A surface made mostly of beta strands poses an awkward chemical problem. A binder has to lie against rows of serines, threonines and small nonpolar side chains, replace the hydrogen bonds that water makes there, and accommodate the charged residues scattered among them. Here the surface belongs to a lipocalin-like protein from Anseongella ginsenosidimutans, and the binder is a 116-residue nanobody.

Target sequence: MLKFLMIAFMVTVFTSQGQAQEKNWTGTWQYSAPSADYPYQNGKIIFSGEEKELKVVLETNGRKIEARNIKAAKNQVSFDLTIEGELIKVSLQVKDKKLTGTASYSGGEIALSGKRPA

Starting nanobody: EVQLVESGGGLVQAGGSLRLSCAASGSISGILMMGWYRQAPGKQRVVVASINSGGNIYYSNSVKGRFTISRDNAKNTVYLQMNSLKPEDTAVYYCWLIDDDIDSYWGQGTQVTVSS

Here is the predicted structure of the unmutated complex.
């Protein structure tokens, strides 16, 4: 009901619809990082919440790891993970319902990719 | 299945150049990302360069300005032009591909050795 109440509020809703395009990365992604150590090679990345309350969770092999330092733009998102005491910096781009990017750690960088779950 | 055929590795003097190529063949559902990893002795396998389906290119900091990745989409082939080679570039270089289903495929690797 509140989504489309008034013509004046249609402008506000249109502004919110414009912000929705800036969230191409939201929702659940199946990810693959083939060069990562077991058990982090495959799993899910879950983006939830709104701009100021955006949350990112990596789920792999029964583990949930919450991200920190989340920065998001229209087709890009970056965040930090702490895995077994090591800082991992993740940078992702979204295009055509695919994720591509890298995860950086002390030993170098590894490629990371994702798709929407079936 | 997908097969990756690498060529172009070898021994070269520091300051020299090599060009690696890698052709993908077989039942490919689409190429999301393709590129090169390398593994130096005693080190983990890490990204050198990659190019995604949208043409976006990544280089590790250690090779920026010296290496150039390119792709021939008609041949499903990726190239790595390696210039100003250093002994630190000595490694096994692996061609690598991620398809549209995010399944990964690796070549057998090709040795690059840069002598002083």
């Amino acid at each position: 009901m509140l989504k489309f109440l008034m013509i004046a509020f249609m402008v506000t809703v249109f502004t919110s619809q414009g912000q929705a395009q800036e969230k191409n990365w939201t929702g659940t992604w199946q990810y693959s990082a083939p060069s990562a150590d077991y058990p982090y090679q495959n799993g899910k990345i879950i983006f939830s919440g709104e701009e100021k309350e955006l949350k990112v969770v990596l789920e792999t092999n029964g583990r949930k790891i919450e991200a920190r330092n989340i920065k998001a733009a229209k087709n890009q998102v970056s965040f930090d993970l702490t895995i077994e005491g090591e800082l991992i910096k993740v940078s992702l781009q979204v295009k055509d319902k695919k994720l591509t990017g890298t995860a950086s750690y002390s030993g170098g960088e590894i490629a990371l990719s994702g798709k929407r779950p079936a | 299945e997908v097969q990756l055929v690498e060529s172009g590795g070898g021994l070269v003097q520091a300051g020299g150049s090599l060009r690696l190529s890698c052709a993908a063949s077989g039942s490919i559902s689409g190429i999301l990302m393709m590129g090169w990893y390398r593994q130096a002795p005693g080190k983990q396998r890490v990204v050198v360069a990659s190019i995604n389906s949208g043409g976006n290119i990544y280089y590790s900091n250690s090779v920026k300005g010296r290496f150039t990745i390119s792709r021939d989409n008609a041949k499903n082939t990726v190239y790595l032009q390696m210039n100003s080679l250093k002994p630190e570039d000595t490694a096994v270089y692996y061609c690598w591909l991620i398809d549209d289903d995010i399944d990964s495929y690796w070549g057998q690797g090709t040795q690059v050795t840069v002598s002083s």

All structures and binding outcomes here are computed rather than measured. Residues are numbered sequentially along each chain, with no antibody numbering scheme.

In the starting model, the nanobody's framework residues Tyr37 and Val47 hydrogen bond to the backbone of target Ala111 and Glu109, respectively. Of its three binding loops, CDR1 and CDR2 gather around target Thr100, while CDR3 reaches target residues from Gln30 to Pro34 and Ser113 to Lys115. Each candidate makes one swap in the parent sequence, meaning the best nanobody so far.

How is I102S expected to bind relative to the parent sequence? Prediction: likely much worse. Ile102 in CDR3 spans two target strands, touching Gln30, Tyr31 and Ser32 on one and Ser113, Gly114 and Lys115 on the other. With serine, the model finds no reliable way to dock the nanobody. A small polar side chain probably cannot fill the space that isoleucine occupies.

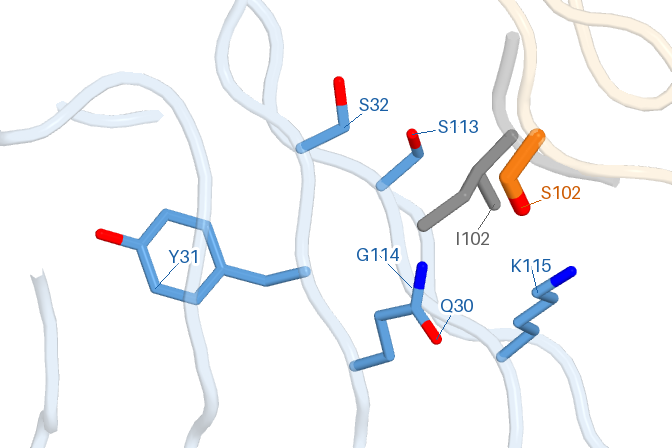
I102S laid onto the parent's pose, with the old side chain gray, the new one orange, and target Gln30 to Ser32 and Ser113 to Lys115 blue. Each close-up shows one of several predicted models, with close polar atoms joined by dashes; the discussion ignores those that don't recur across predictions.

Is the D101E candidate a stronger binder? Prediction: no, it binds about as well. Asp101 in CDR3 hydrogen bonds to target Lys115 through its backbone. The longer glutamate keeps that bond and adds a salt bridge to the same lysine. Charge pairs exposed to water often earn little, which may be the case here, and the parent sequence stays.

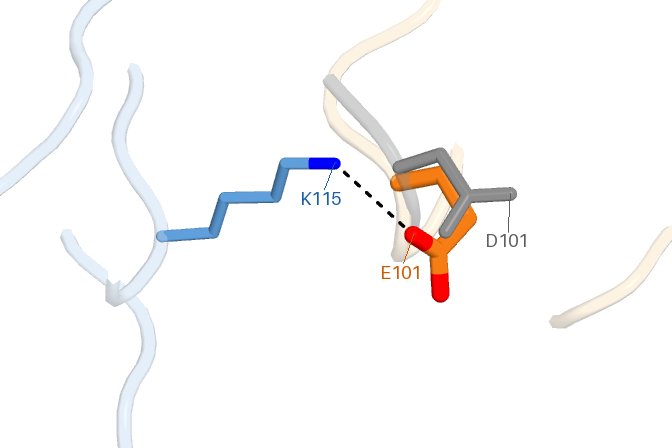
D101E beside target Lys115.

Does D101Q leave binding intact? Prediction: no, it impairs binding severely. The parent's backbone bond to target Lys115 gives way to an uncertain placement of the whole nanobody. Glutamine is about the size of glutamate but neutral, and it could in principle make the same backbone bond, so the contacts do not explain the loss.

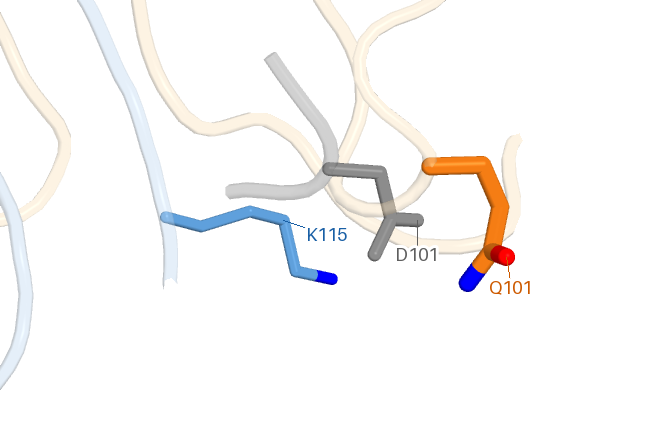
D101Q beside target Lys115.

Is S104L positive, negative or null for affinity? Prediction: strongly negative, most likely. Ser104 in CDR3 rests against target Pro34. Leucine is ordinarily a reasonable partner for a proline ring, yet no dependable complex emerges. Its branched shape may fit poorly, or the position may need a hydrogen bond donor.

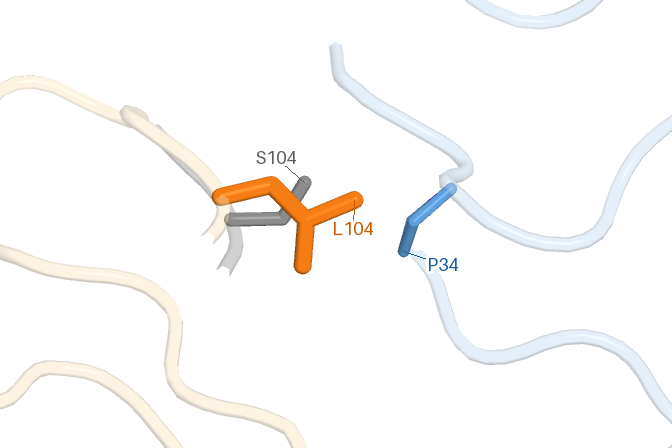
S104L beside target Pro34.

If we make L32F, do we lose affinity? Prediction: yes, affinity falls sharply. Leu32 in CDR1 lies against target Lys98 and Thr100, whose hydrocarbon portions suit an aliphatic neighbor. With phenylalanine the docking becomes uncertain, suggesting that a larger, rigid ring does not fit there.

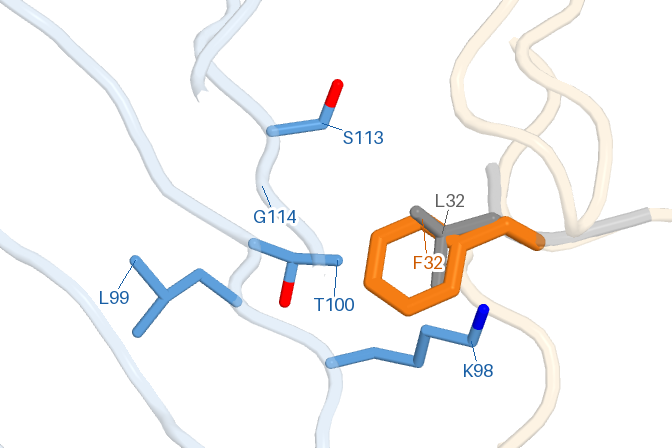
L32F laid onto the parent's pose, near target Lys98, Leu99, Thr100, Ser113 and Gly114.

Is binding to the target diminished in the S104F candidate? Prediction: yes, greatly diminished. An aromatic ring replaces the serine that touches target Pro34, and the model can no longer place the nanobody with confidence. As with leucine, nonpolar bulk alone does not seem to suit this position in this parent sequence.

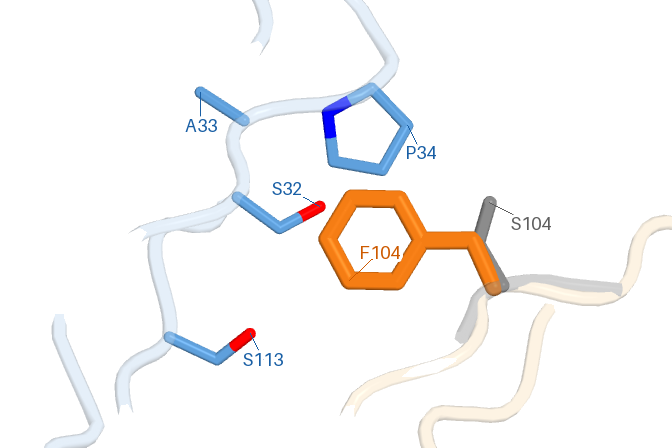
S104F laid onto the parent's pose, near target Ser32, Ala33, Pro34 and Ser113.

What should D100G do to binding? Prediction: likely a large loss relative to the parent sequence. Asp100 in CDR3 leans on target Lys98 and hydrogen bonds to it through the backbone, whereas the glycine candidate has no well-defined binding mode. Losing a negative charge beside the lysine and loosening the loop could both contribute.

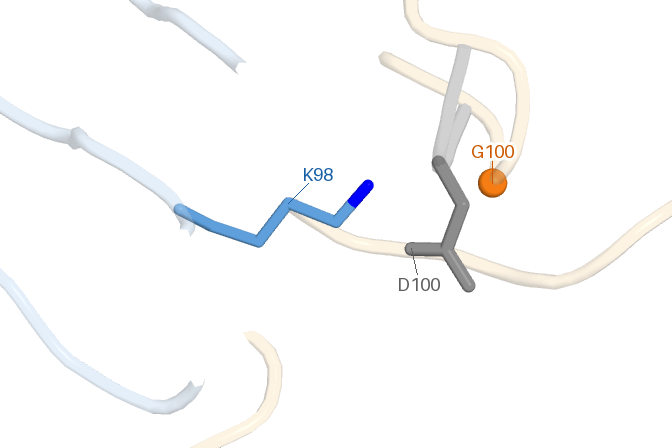
D100G laid onto the parent's pose, beside target Lys98.

Does W96F make a stronger binder? Prediction: no, it binds about equally well. Like the CDR3 tryptophan it replaces, phenylalanine covers target Ala111, so a smaller ring appears sufficient. Elsewhere, binder Tyr37 gains contact with target Ile110, while binder Val47 and Asp100 lose their packing against target Ala111 and Lys98, respectively. The swap is not kept.

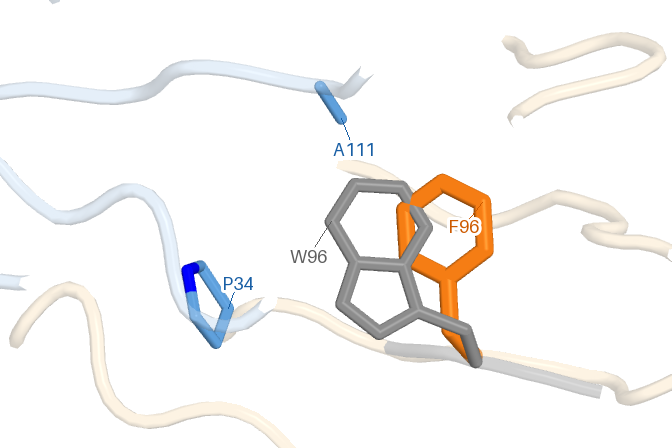
W96F with target Pro34 and Ala111.

Does binding survive I98S? Prediction: yes, and it improves. Ile98 in CDR3 only grazes target Pro34 and Ser113, whereas serine hydrogen bonds to Ser113. Giving that hydroxyl a polar partner plausibly outweighs the loss of a little-used hydrophobe. Binder Leu32 also gains contact with target Ser113, and binder Asn56 packs against target Gln93, though binder Asp100 eases off target Lys98. I98S joins the parent sequence.

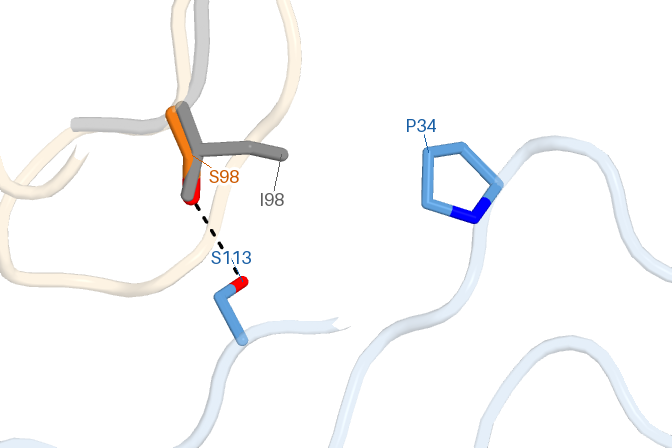
I98S with target Pro34 and Ser113.

Would D101N rate as positive, negative or null for affinity? Prediction: null, most likely. In the current parent, Asp101 only brushes target Lys115, and asparagine does the same. Negative charge therefore seems dispensable in this background, which cautions against blaming charge alone for the glutamine result. Aspartate stays.

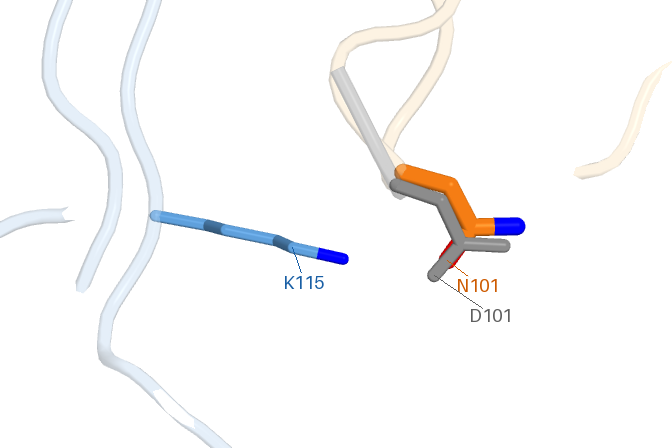
D101N beside target Lys115.

Does making N52H cost affinity? Prediction: yes, a great deal. Asn52 in CDR2 both touches and hydrogen bonds to target Thr100. Histidine keeps the contact without the bond, probably because its ring holds the polar atoms in different places. Binder Leu32, Asn56 and Tyr58 also lose packing against target Ser113, Gln93 and Glu109, respectively. A new backbone bond from binder Gly54 to target Lys95 does not compensate.

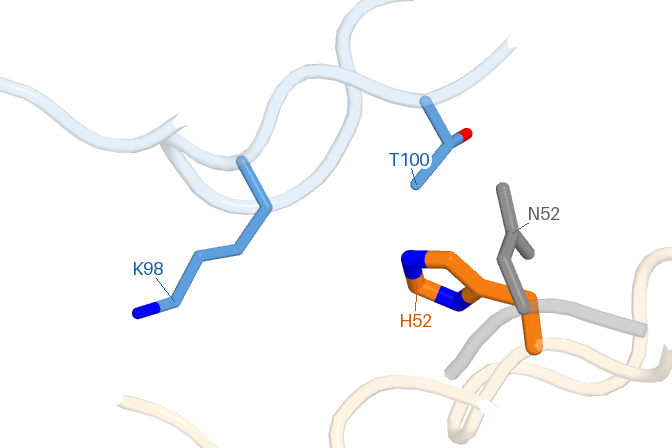
N52H with target Lys98 and Thr100.

Is binding diminished in the G54D candidate? Prediction: no, it is enhanced. Gly54 in CDR2 has no consistent partner, while aspartate just reaches target Lys95. Opposite charges attract without close packing, which may account for the gain, although so slight a contact cannot settle the matter. G54D is carried forward alongside I98S.

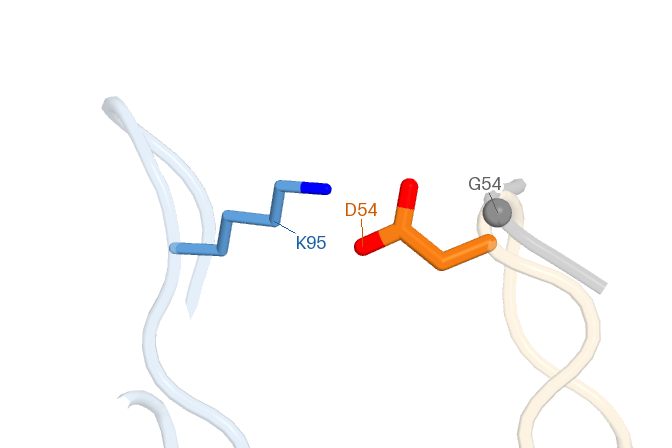
G54D beside target Lys95.

How should I102Y compare with the parent sequence? Prediction: binding is likely to be badly impaired. The binder's isoleucine nestles between the target strands carrying Tyr31 and Gly114, and tyrosine leaves the complex without a trustworthy arrangement. Taken with the serine result, this suggests a site that accepts only a narrow range of sizes or polarities.

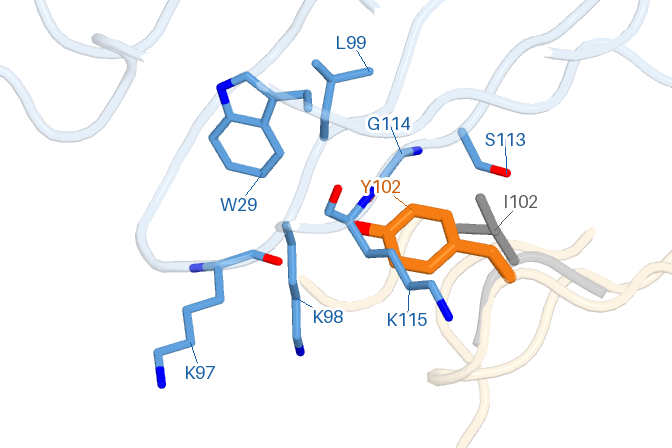
I102Y laid onto the parent's pose, near target Trp29, Lys97 to Leu99 and Ser113 to Lys115.

With Ser98 and Asp54 now in the nanobody, is the L32F candidate a stronger binder? Prediction: no, it is far weaker. Binder Leu32 now touches target Ser113 as well as Lys98 and Thr100, and phenylalanine again yields no convincing complex. The same result in two backgrounds strengthens the case for a local limit on shape.

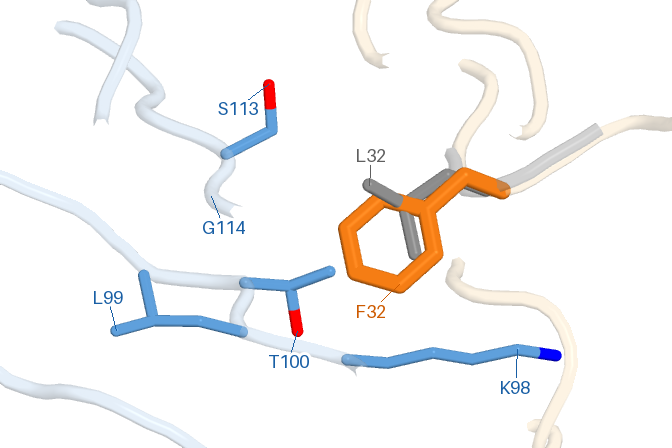
L32F laid onto the parent's pose, with target Lys98 to Thr100, Ser113 and Gly114.

Does I102F leave binding intact? Prediction: no, it impairs it heavily. The broad contact of binder Ile102 with both target strands is replaced by an unresolved docking. Phenylalanine lacks tyrosine's hydroxyl and still fails, so the likely trouble with both is the ring itself.

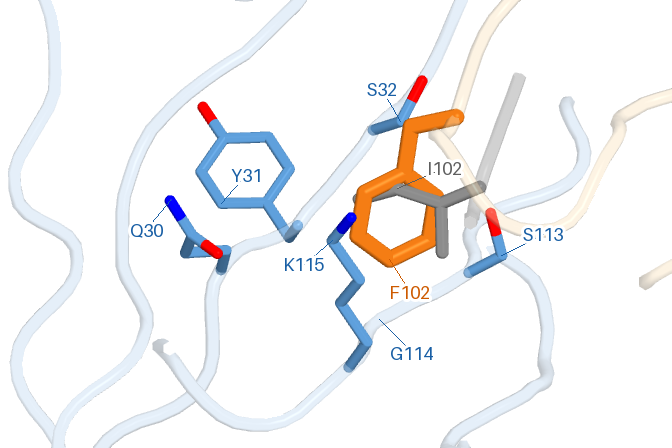
I102F with target Gln30 to Ser32 and Ser113 to Lys115.

Is the effect of M33H on affinity positive, negative or null? Prediction: very negative, most likely. Met33 in CDR1 lies against target Thr100, and with histidine the nanobody's position becomes unreliable. Flexible, nonpolar methionine can presumably mold itself to the strand in a way that a stiff polar ring cannot.

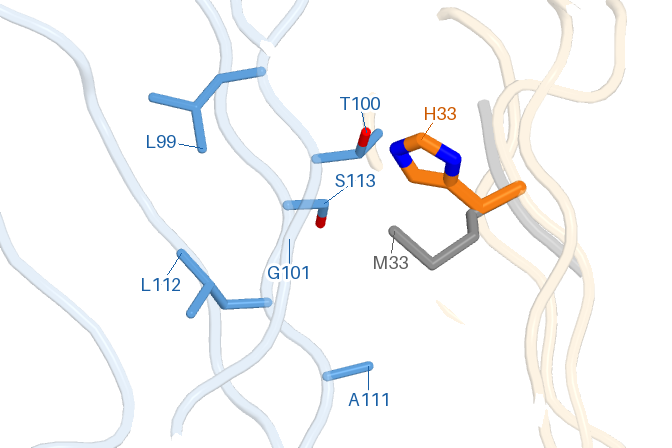
M33H laid onto the parent's pose, near target Leu99 to Gly101 and Ala111 to Ser113.

If we make S104W, do we lose affinity? Prediction: no, we gain it. Where serine touches only target Pro34, tryptophan also covers target Ala111, Leu112 and Ser113 and hydrogen bonds to target Ser32 and Ser113. Binder Val47 gains contact with target Ala111, and binder Tyr58 gains a hydrogen bond to target Glu109.

Tryptophan combines a broad ring with an NH donor, which may set it apart from leucine and phenylalanine on this serine-lined patch. Those swaps were made before I98S and G54D, however, so the background could matter too, perhaps through room freed by the binder's smaller Ser98. S104W enters the parent sequence.

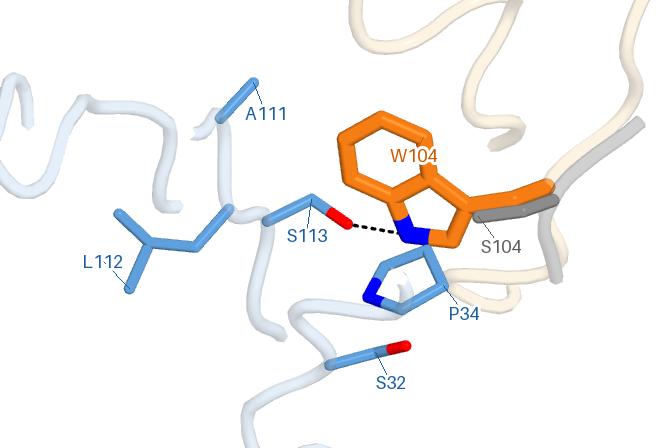
S104W with target Ser32, Pro34, Ala111, Leu112 and Ser113.

Does M33R diminish binding to the target? Prediction: yes, drastically. The binder's methionine sits on target Thr100, while arginine gives no credible docked structure. Arginine is long and flexible too, so its result and histidine's together suggest that this spot needs nonpolar character.

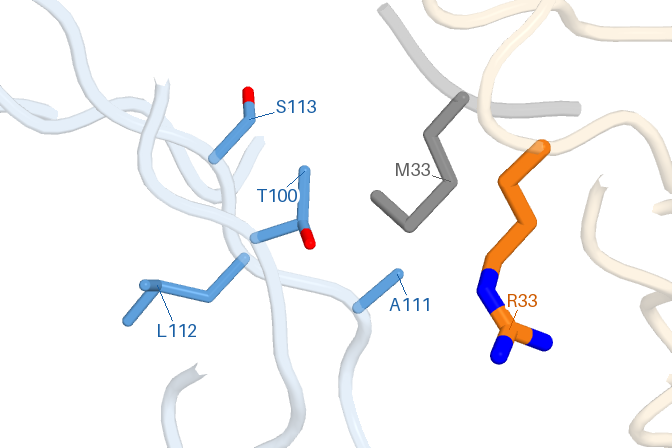
M33R with target Thr100 and Ala111 to Ser113.

What is the expected outcome of L32D? Prediction: likely much weaker binding than the parent sequence. Binder Leu32 contacts target Lys98 and Thr100. Aspartate stays against the lysine and forms a salt bridge with it, but loses the threonine. The charge pair apparently cannot repay the lost nonpolar packing and the cost of stripping water from a carboxylate.

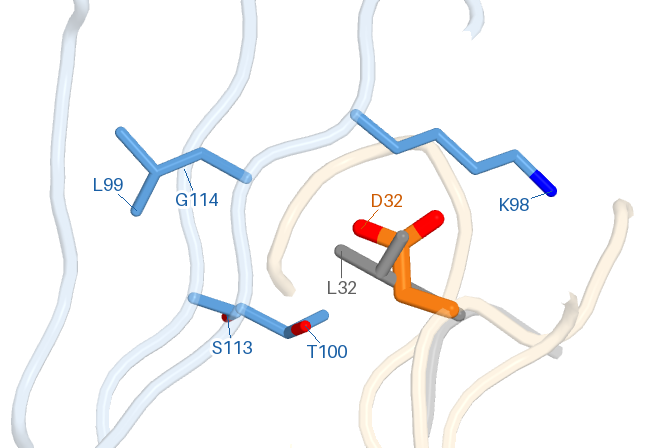
L32D with target Lys98 to Thr100, Ser113 and Gly114.

The best design carries G54D, I98S and S104W. It has a confidently modelled interface and is predicted to bind far better than the starting nanobody.

Final nanobody: EVQLVESGGGLVQAGGSLRLSCAASGSISGILMMGWYRQAPGKQRVVVASINSDGNIYYSNSVKGRFTISRDNAKNTVYLQMNSLKPEDTAVYYCWLSDDDIDWYWGQGTQVTVSS

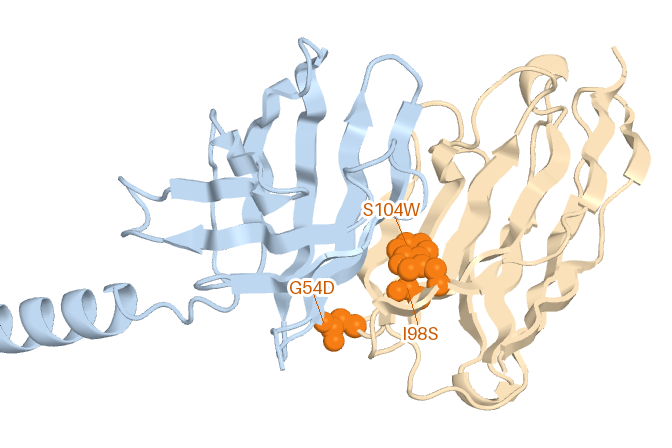
The final complex, with the target pale blue, the binder pale orange and the side chains that differ from the start as orange spheres.

Against this target, the predictions favor closely fitted, nonaromatic hydrophobes at three binder positions: Ile102 across two strands, and Leu32 and Met33 around target Thr100. They also favor well-placed partners for the target's hydroxyls, with binder Asn52 bonding to target Thr100, binder Ser98 to target Ser113, and binder Trp104 to target Ser32 and Ser113 while covering Pro34. Either aromatic tried at binder position 96 serves over target Ala111. The framework's bonds to the target backbone persist, though no swap tests them.

Charge calls for more care. The predictions favor aspartate at binder position 100, which ends in a salt bridge with target Lys98, and at 54, even though it ends near the like charge of target Asp96. Binder position 101 tolerates aspartate, glutamate or asparagine, but glutamine fares badly. The swaps to avoid, on these predictions, are rings at binder positions 32 and 102, polar or charged replacements for the three fitted hydrophobes, histidine at 52, glycine at 100 and, at least in the starting background, purely nonpolar bulk at 104.